Target, Centrin 4: MASSHRTTLDQWKKKAAKVELNDTQKQEIKEAFDLFDIDGSGTIDLKELKIAMRALGFEPKKEEVKQLITEIDKEGTGTICFEDFFAIMSIKMEMLDEADRDGDGEINEEEFLKMMRKTSLY

Starting nanobody: EVQLVESGGGLVQPGGSLTLSCAASGFTFSIYVMAWYRQAPGKKRELVAGIISSGSTTYMDSVKGRFTISRDNAKNSVYLQMNSLRAEDTAVYYCAAKSYRNLDEAYWGQGTLVTVSS

Predicted structure:
């Protein structure tokens, strides 16, 4: 448990693996990523993360984006690969599906950040 | 043969408006992500606006509220309405298409020049 801080993204990916997305949701996540992967490298610039999330209907606040970047970019590359983007968006889409049971289709930023912090707290 | 043909570029004064159009052929338009990119001299090509197959849109921050992307699947066309144009919008604008089903393929137009100048 002492190094769980450095494996937080791996823990998010484990949680994302339990999310069951339909084919349309998977397609939309890939489409949003591809808008920014101009050269087909399989990575996008983290400066574009917020705008990529908007393509999926999310409006993340500055603090959420900062926390995501902090956990994603431990090595300072300034990029995110598709696998990591897919994992994060899978979790957000699961939260949206849960919230959409009452029909408003919105996710509270604080609840998302709480979930991501719980994933990393052990 | 896949073709993306941009039109509507030109010289316009600051504060003016232009509508860019992109006519597509040679592929199943409705399943493609469509986007406008731009490249100013000496700068990297950057996304201006995108519209994914579901119809959801995104914009770079500097154009949000001024530019609108739309698509017409019946006409195989995508549009960029540009309002309140500024000198920093001067660039070659490119239409692009990407498909989830054809993961390695992206198609690009040849570009249309937009110059915003007094």
């Amino acid at each position: 448990m002492a190094s769980s801080h450095r494996t937080t993204l791996d823990q998010w990916k484990k949680k994302a693996a339990k999310v069951e997305l339909n084919d349309t949701q998977k397609q939309e996540i890939k489409e949003a990523f591809d808008l920014f992967d101009i050269d087909g490298s399989g990575t996008i610039d983290l400066k574009e993360l917020k705008i990529a999330m908007r393509a999926l209907g999310f409006e993340p606040k500055k603090e959420e984006v900062k926390q995501l970047i902090t956990e994603i970019d431990k090595e300072g590359t300034g990029t995110i690969c598709f696998e990591d983007f897919f994992a994060i968006m899978s979790i957000k889409m699961e939260m949206l599906d849960e919230a959409d049971r009452d029909g408003d289709g919105e996710i509270n930023e604080e609840e998302f950040l709480k979930m991501m912090r719980k994933t990393s707290l052990y | 043969e896949v073709q993306l043909v941009e039109s509507g570029g030109g010289l316009v004064q600051p504060g003016g408006s232009l509508t860019l159009s992109c006519a597509a052929s040679g592929f199943t338009f409705s399943i493609y992500v469509m986007a406008w990119y731009r490249q100013a001299p000496g700068k990297k090509r950057e996304l201006v606006a995108g519209i994914i197959s579901s119809g959801s849109t995104t914009y770079m921050d500097s154009v949000k509220g001024r530019f609108t992307i739309s698509r017409d699947n019946a006409k195989n066309s995508v549009y960029l309405q540009m309002n309140s144009l500024r000198a920093e919008d001067t660039a070659v604008y490119y239409c692009a298409a990407k498909s989830y089903r054809n993961l390695d393929e992206a198609y690009w137009g040849q570009g249309t020049l937009v110059t915003v100048s007094s």

The site is largely helical. Target Leu35 and Phe36 form a nonpolar patch bordered by acidic Glu31 and Asp34, a loop carrying Ile38, and a second helix bearing Ile51, Arg54 and Ala55. The nanobody covers this surface with its CDR loops and with framework residues Tyr37, Leu47 and Trp108. Numbering is sequential along each chain and follows no antibody scheme.

All structures and outcomes are computed, and none comes from an assay. Each swap is made in the binder, on the running best, which is initially the starting design.

## Trial 1

Carrying p.Lys98Arg, the nanobody is predicted to bind far more weakly than the running best. In CDR3, Lys98 lies against target Asp34 and hydrogen-bonds to the backbone of Asp34 and Asp37. Arginine keeps the charge, but its broader tip may fit these backbone groups poorly. The variant has no reliable pose, so its contacts are unknown.

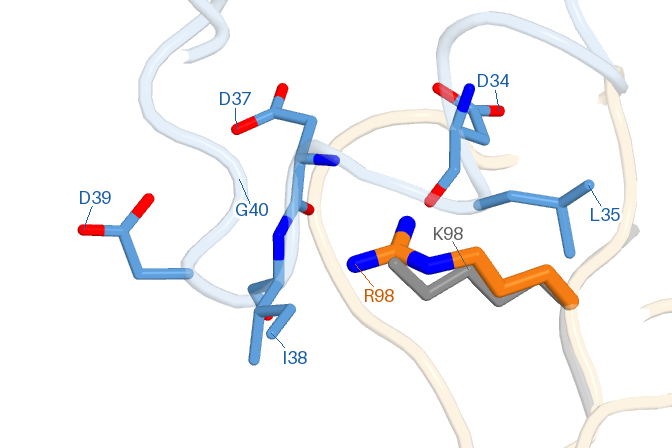
The p.Lys98Arg swap, laid onto the earlier pose near target Asp34 and Asp37, with the old side chain gray, the new one orange and target residues blue. These views use one predicted model apiece and draw its polar contacts as dashes; some don't hold up in repeat predictions, and the text doesn't count them.

## Trial 2

In the modelled complex, the variant with p.Ser56Glu and p.Tyr100Arg binds far less favorably than the running best. Ser56 in CDR2 hydrogen-bonds to the backbone of target Ala55, while Tyr100 in CDR3 rests on target Gln27 and Lys30. Glutamate may be too long for the backbone bond, and arginine may repel Lys30, but the effects cannot be separated.

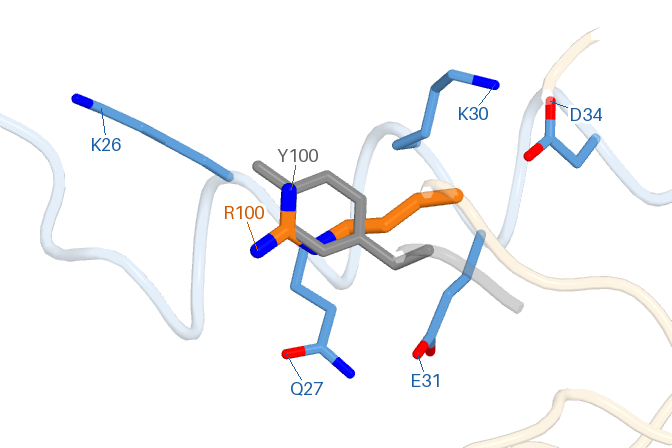
The p.Tyr100Arg swap, overlaid on the earlier pose beside target Gln27 and Lys30.

## Trial 3

Judged against the running best, p.Asp104Gly confers greatly diminished predicted binding. Asp104 in CDR3 makes no stable target contact and the variant cannot be placed reliably, so contacts do not explain the loss.

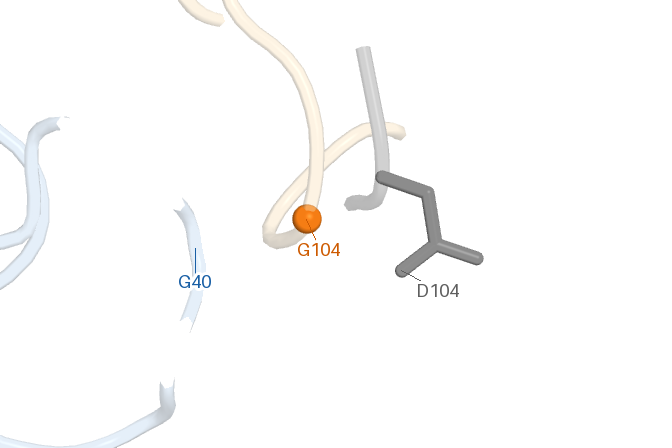
The p.Asp104Gly swap, overlaid on the earlier pose near target Gly40.

## Trial 4

Carrying p.Thr57Asp and p.Lys98Phe, the nanobody is expected to bind far more weakly. Thr57 in CDR2 only grazes target Arg54 and Ala55. Phenylalanine cannot reproduce the lysine's hydrogen bonds to target Asp34 and Asp37, a plausible cost, although either swap could be responsible.

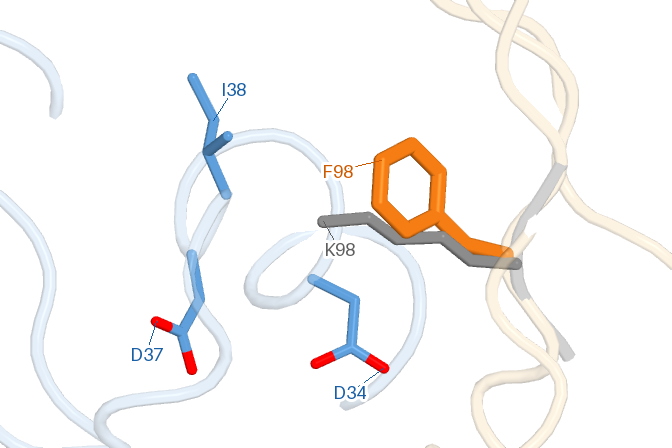
The p.Lys98Phe swap, overlaid on the earlier pose beside target Asp34, Asp37 and Ile38.

## Trial 5

In the modelled complex, the p.Ser53Arg variant binds far less favorably. Ser53 in CDR2 hydrogen-bonds to target Gln27 and Glu31, and its backbone also bonds to Glu31. Arginine complements the glutamate's charge but is probably too large for this close arrangement.

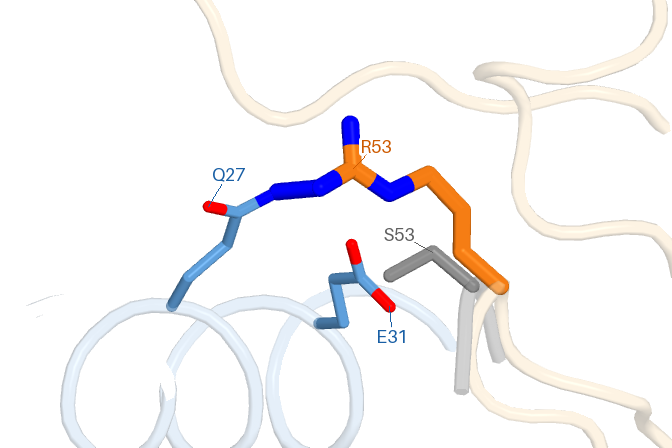
The p.Ser53Arg swap with target Gln27 and Glu31.

## Trial 6

Against the running best, p.Thr58Ser sharply diminishes predicted binding. Thr58 in CDR2 hydrogen-bonds to the backbone of target Ile51 and nestles against Ile51, Arg54 and Ala55. Serine retains the hydroxyl but lacks the methyl group, which suggests that the methyl supplies packing or orients the bond.

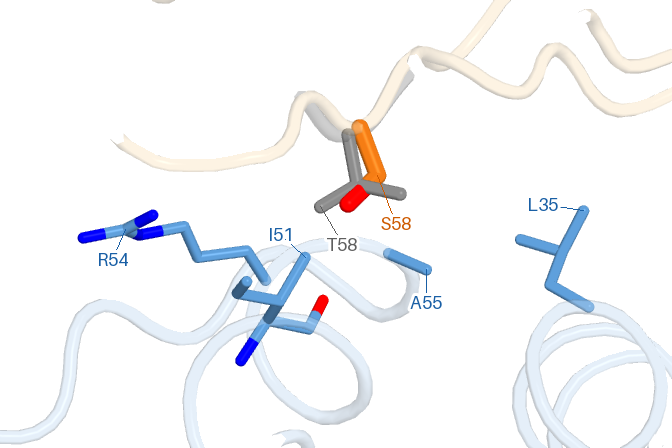
The p.Thr58Ser swap, overlaid on the earlier pose beside target Ile51, Arg54 and Ala55.

## Trial 7

With p.Ile31Val and p.Ser56Asp, the nanobody is predicted to be a much weaker binder. Ile31 in CDR1 makes only glancing contact with target Gln27 and Glu31. Unlike Ser56, an aspartate side chain cannot donate a hydrogen bond to the backbone of target Ala55. That may matter, though neither swap is tested alone.

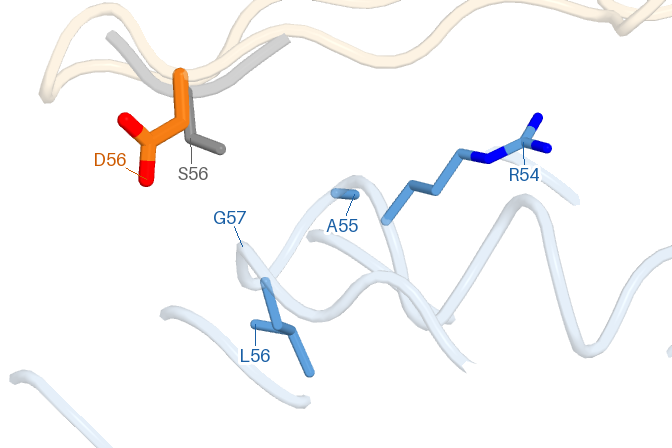
The p.Ser56Asp swap, overlaid on the earlier pose near target Ala55 and Leu56.

## Trial 8

As modelled, the variant with p.Ser53Tyr and p.Thr58Ile binds far less favorably. Tyrosine puts a large ring where serine bonds to target Gln27 and Glu31, and isoleucine removes the hydroxyl that bonds to target Ile51. Either change could unseat CDR2.

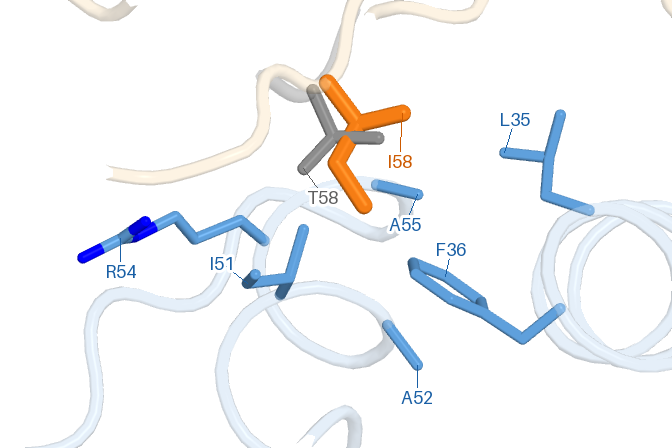
The p.Thr58Ile swap, overlaid on the earlier pose near target Leu35, Ile51 and Ala55.

## Trial 9

Judged against the running best, p.Thr57Tyr with p.Thr58Lys confers much poorer predicted binding. Both swaps add bulk near target Arg54 and Ala55. Lysine also gives up the threonine hydroxyl and may be repelled by Arg54, but each swap's share is unresolved.

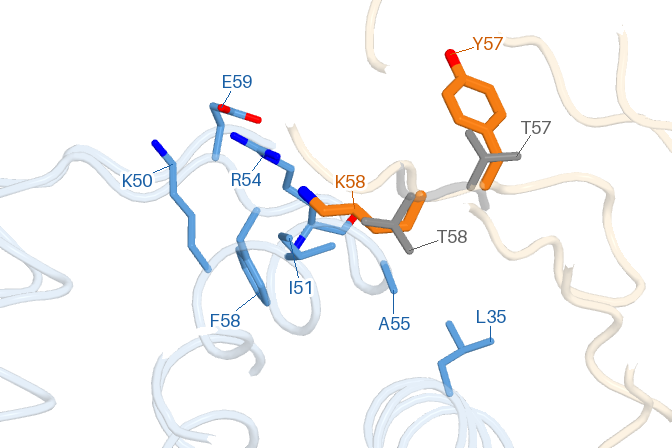
The p.Thr58Lys and p.Thr57Tyr swaps, overlaid on the earlier pose near target Ile51, Arg54 and Ala55.

## Trial 10

Carrying p.Ser56Trp, the nanobody is expected to bind far more weakly. A bulky ring replaces the hydroxyl that bonds to target Ala55. The position appears to need a small hydrogen-bond donor, consistent with the paired trials that place glutamate or aspartate there.

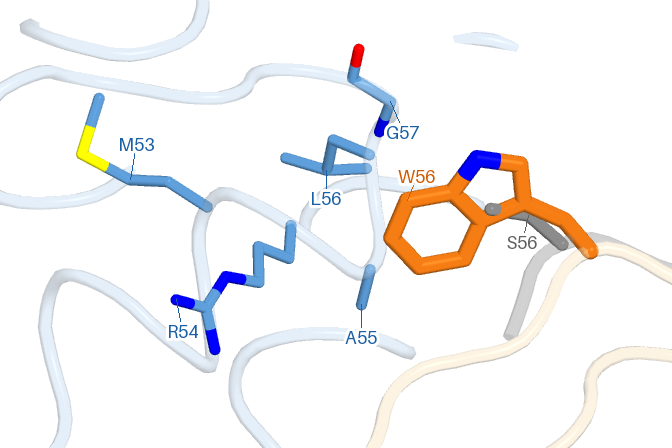
The p.Ser56Trp swap, overlaid on the earlier pose near target Arg54, Ala55 and Leu56.

## Trial 11

In the modelled complex, the p.Gly50Met variant binds far less favorably. Gly50 in CDR2 just reaches target Leu35, which binder Val33, Tyr37 and Leu47 already surround. Methionine probably overfills this space. Like all the preceding variants, this one has no dependable pose, and the starting design remains the running best.

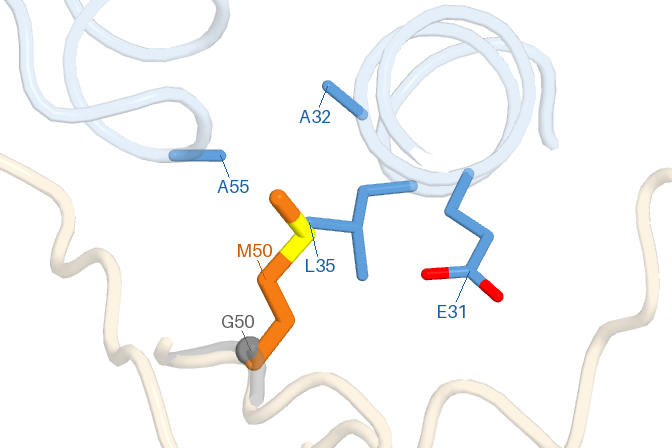
The p.Gly50Met swap, overlaid on the earlier pose near target Ala32 and Leu35.

## Trial 12

Judged against the running best, p.Asn102Asp confers improved predicted binding and is carried forward. Neither residue at this CDR3 position touches the target consistently, so contacts do not account for the gain. An effect on loop shape or overall charge is possible.

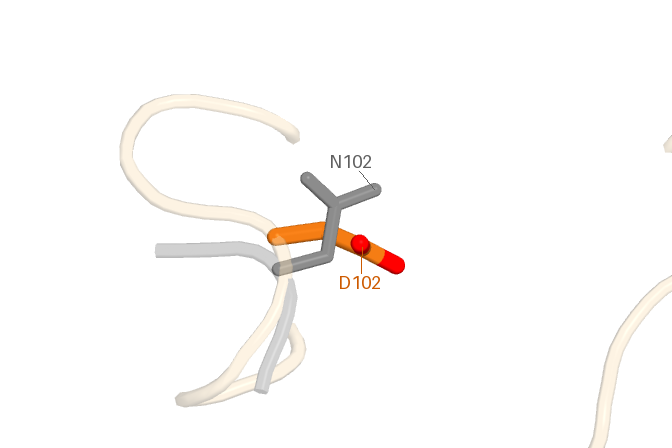
The p.Asn102Asp swap, with no target residue close enough to draw.

## Trial 13

Carrying p.Asp104Gly, now alongside Asp102, the nanobody is predicted to bind more strongly than the running best, and the swap is kept. Aspartate and glycine both merely brush target Gly40, which leaves the gain unexplained by contacts. The same swap causes a large predicted loss in trial 3, so its effect depends on binder residue 102, perhaps through the conformation of CDR3.

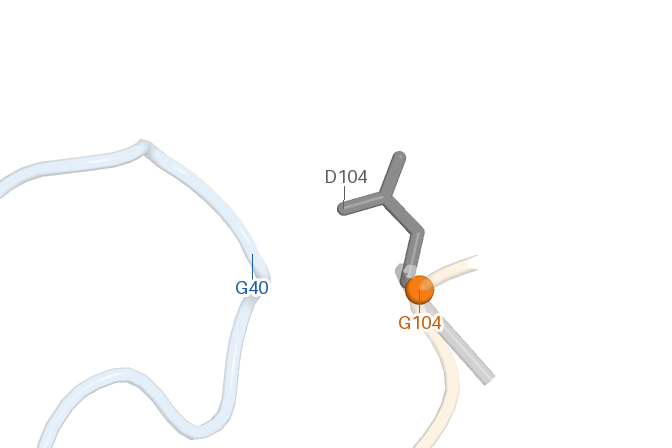
The p.Asp104Gly swap beside target Gly40.

## Trial 14

In the modelled complex, the variant with p.Val33Pro and p.Lys98Ser binds more favorably, and both swaps are kept. Pro33 in CDR1 sits against target Glu31 and Leu35, as valine does. In the preceding design, Lys98 forms a salt bridge with target Asp34 and bonds to the backbone of Asp37. Ser98 gives these up but stays against Asp34 and hydrogen-bonds to its backbone. Binder Tyr100 also loses its packing against target Gln27.

Proline may stiffen CDR1, and serine may fit where the larger arginine and phenylalanine do not, but neither swap can be credited alone.

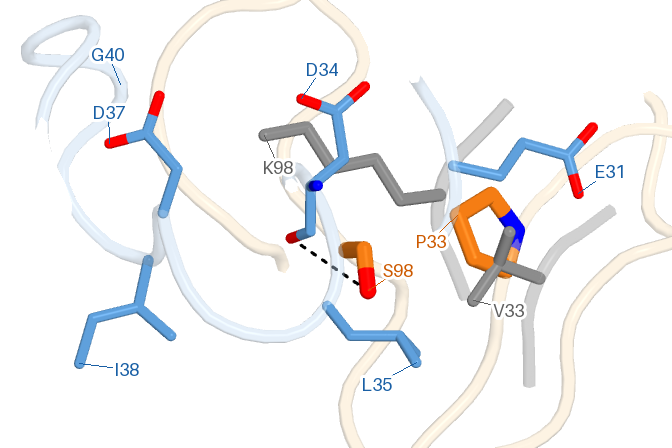
The p.Lys98Ser and p.Val33Pro swaps with target Glu31, Asp34, Leu35 and Asp37.

## Trial 15

Against the running best, p.Arg101His confers essentially no change in predicted binding and is not adopted. Arg101 in CDR3 lies against target Lys30 and Phe82, whereas histidine keeps only the Lys30 contact. The Phe82 contact therefore seems dispensable.

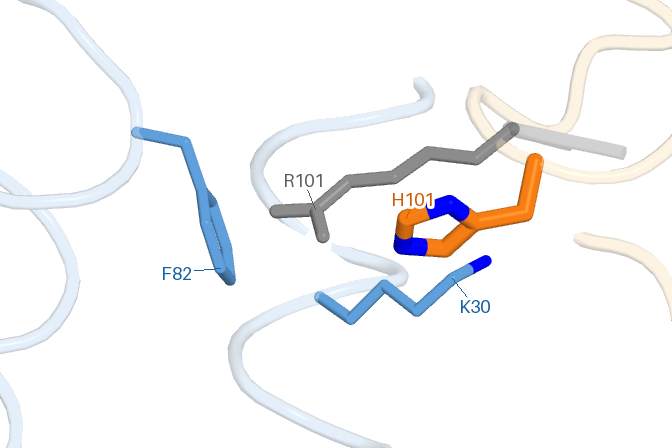
The p.Arg101His swap with target Lys30 and Phe82.

## Trial 16

With p.Tyr59Val and p.Arg101Trp, the nanobody is expected to bind far more weakly, and both swaps are discarded. Tyr59 in CDR2 bonds to target Arg54 through its backbone, which valine could in principle also do. Valine might disturb the local structure, or tryptophan might crowd target Lys30 and Phe82. Without a reliable pose or separate swaps, the cause remains open.

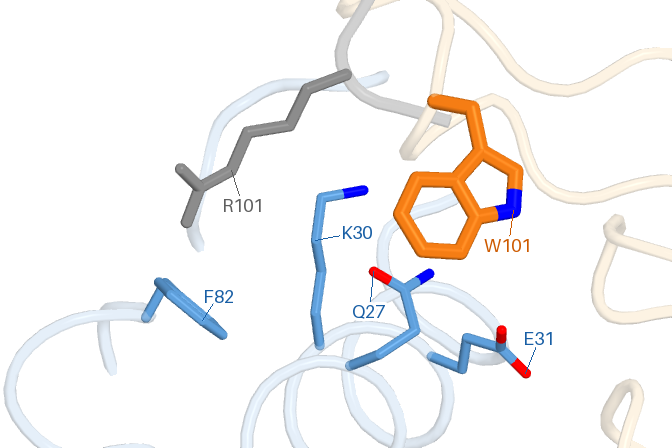
The p.Arg101Trp swap, overlaid on the earlier pose near target Lys30 and Phe82.

## Trial 17

In the modelled complex, the p.Glu105Tyr variant binds less favorably and is not kept. Glu105 in CDR3 rests against target Asp39 despite their like charges, whereas tyrosine only skims target Ile38, Asp39 and Gly40. Looser packing on this loop may explain the decline.

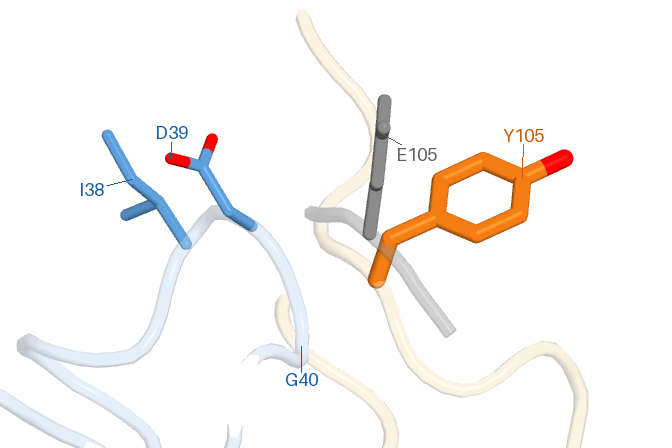
The p.Glu105Tyr swap with target Ile38, Asp39 and Gly40.

## Overall best design

The best design comes from trial 14 and combines p.Val33Pro, p.Lys98Ser, p.Asn102Asp and p.Asp104Gly. Its interface is modelled with confidence, and its predicted binding is far better than that of the starting design.

Final sequence: EVQLVESGGGLVQPGGSLTLSCAASGFTFSIYPMAWYRQAPGKKRELVAGIISSGSTTYMDSVKGRFTISRDNAKNSVYLQMNSLRAEDTAVYYCAASSYRDLGEAYWGQGTLVTVSS

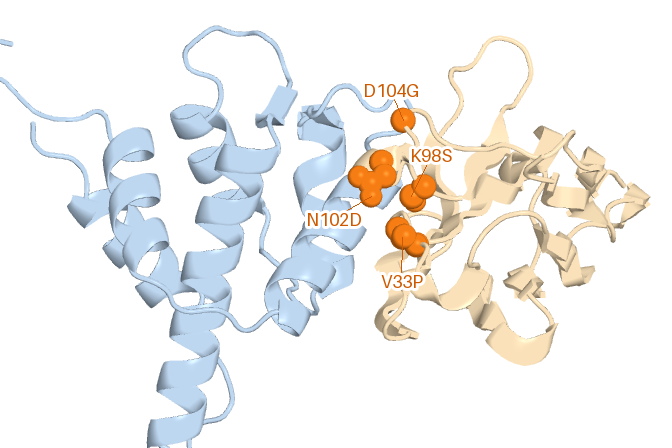
The final complex, with the target pale blue, the binder pale orange and side chains that differ from the start as orange spheres.

## What the target wants

The predictions favor nonpolar and aromatic cover for target Leu35, Phe36 and Ile38, supplied by binder Pro33, Tyr37, Leu47, Ile52 and Trp108, with glycine retained at position 50. Binder Asp61 and Lys64 add salt bridges to target Arg54 and Glu59, respectively, although no swap tests them.

In CDR2, they favor small hydroxyl side chains: Ser53 for target Glu31, Ser56 for the backbone of target Ala55, and Thr58, methyl included, for target Ile51. In CDR3, they favor Ser98 against target Asp34 (tested only with Pro33), Glu105 against target Asp39, and Asp102 together with Gly104. Binder position 101 accepts arginine or histidine.

The binder changes they disfavor are bulk at positions 50, 53 and 56, replacement of Thr58, tyrosine at 105, and Gly104 without Asp102. Although this part of the target is acidic, arginine at binder position 53 or 98 greatly weakens predicted binding, which suggests that close fit matters more here than complementary charge.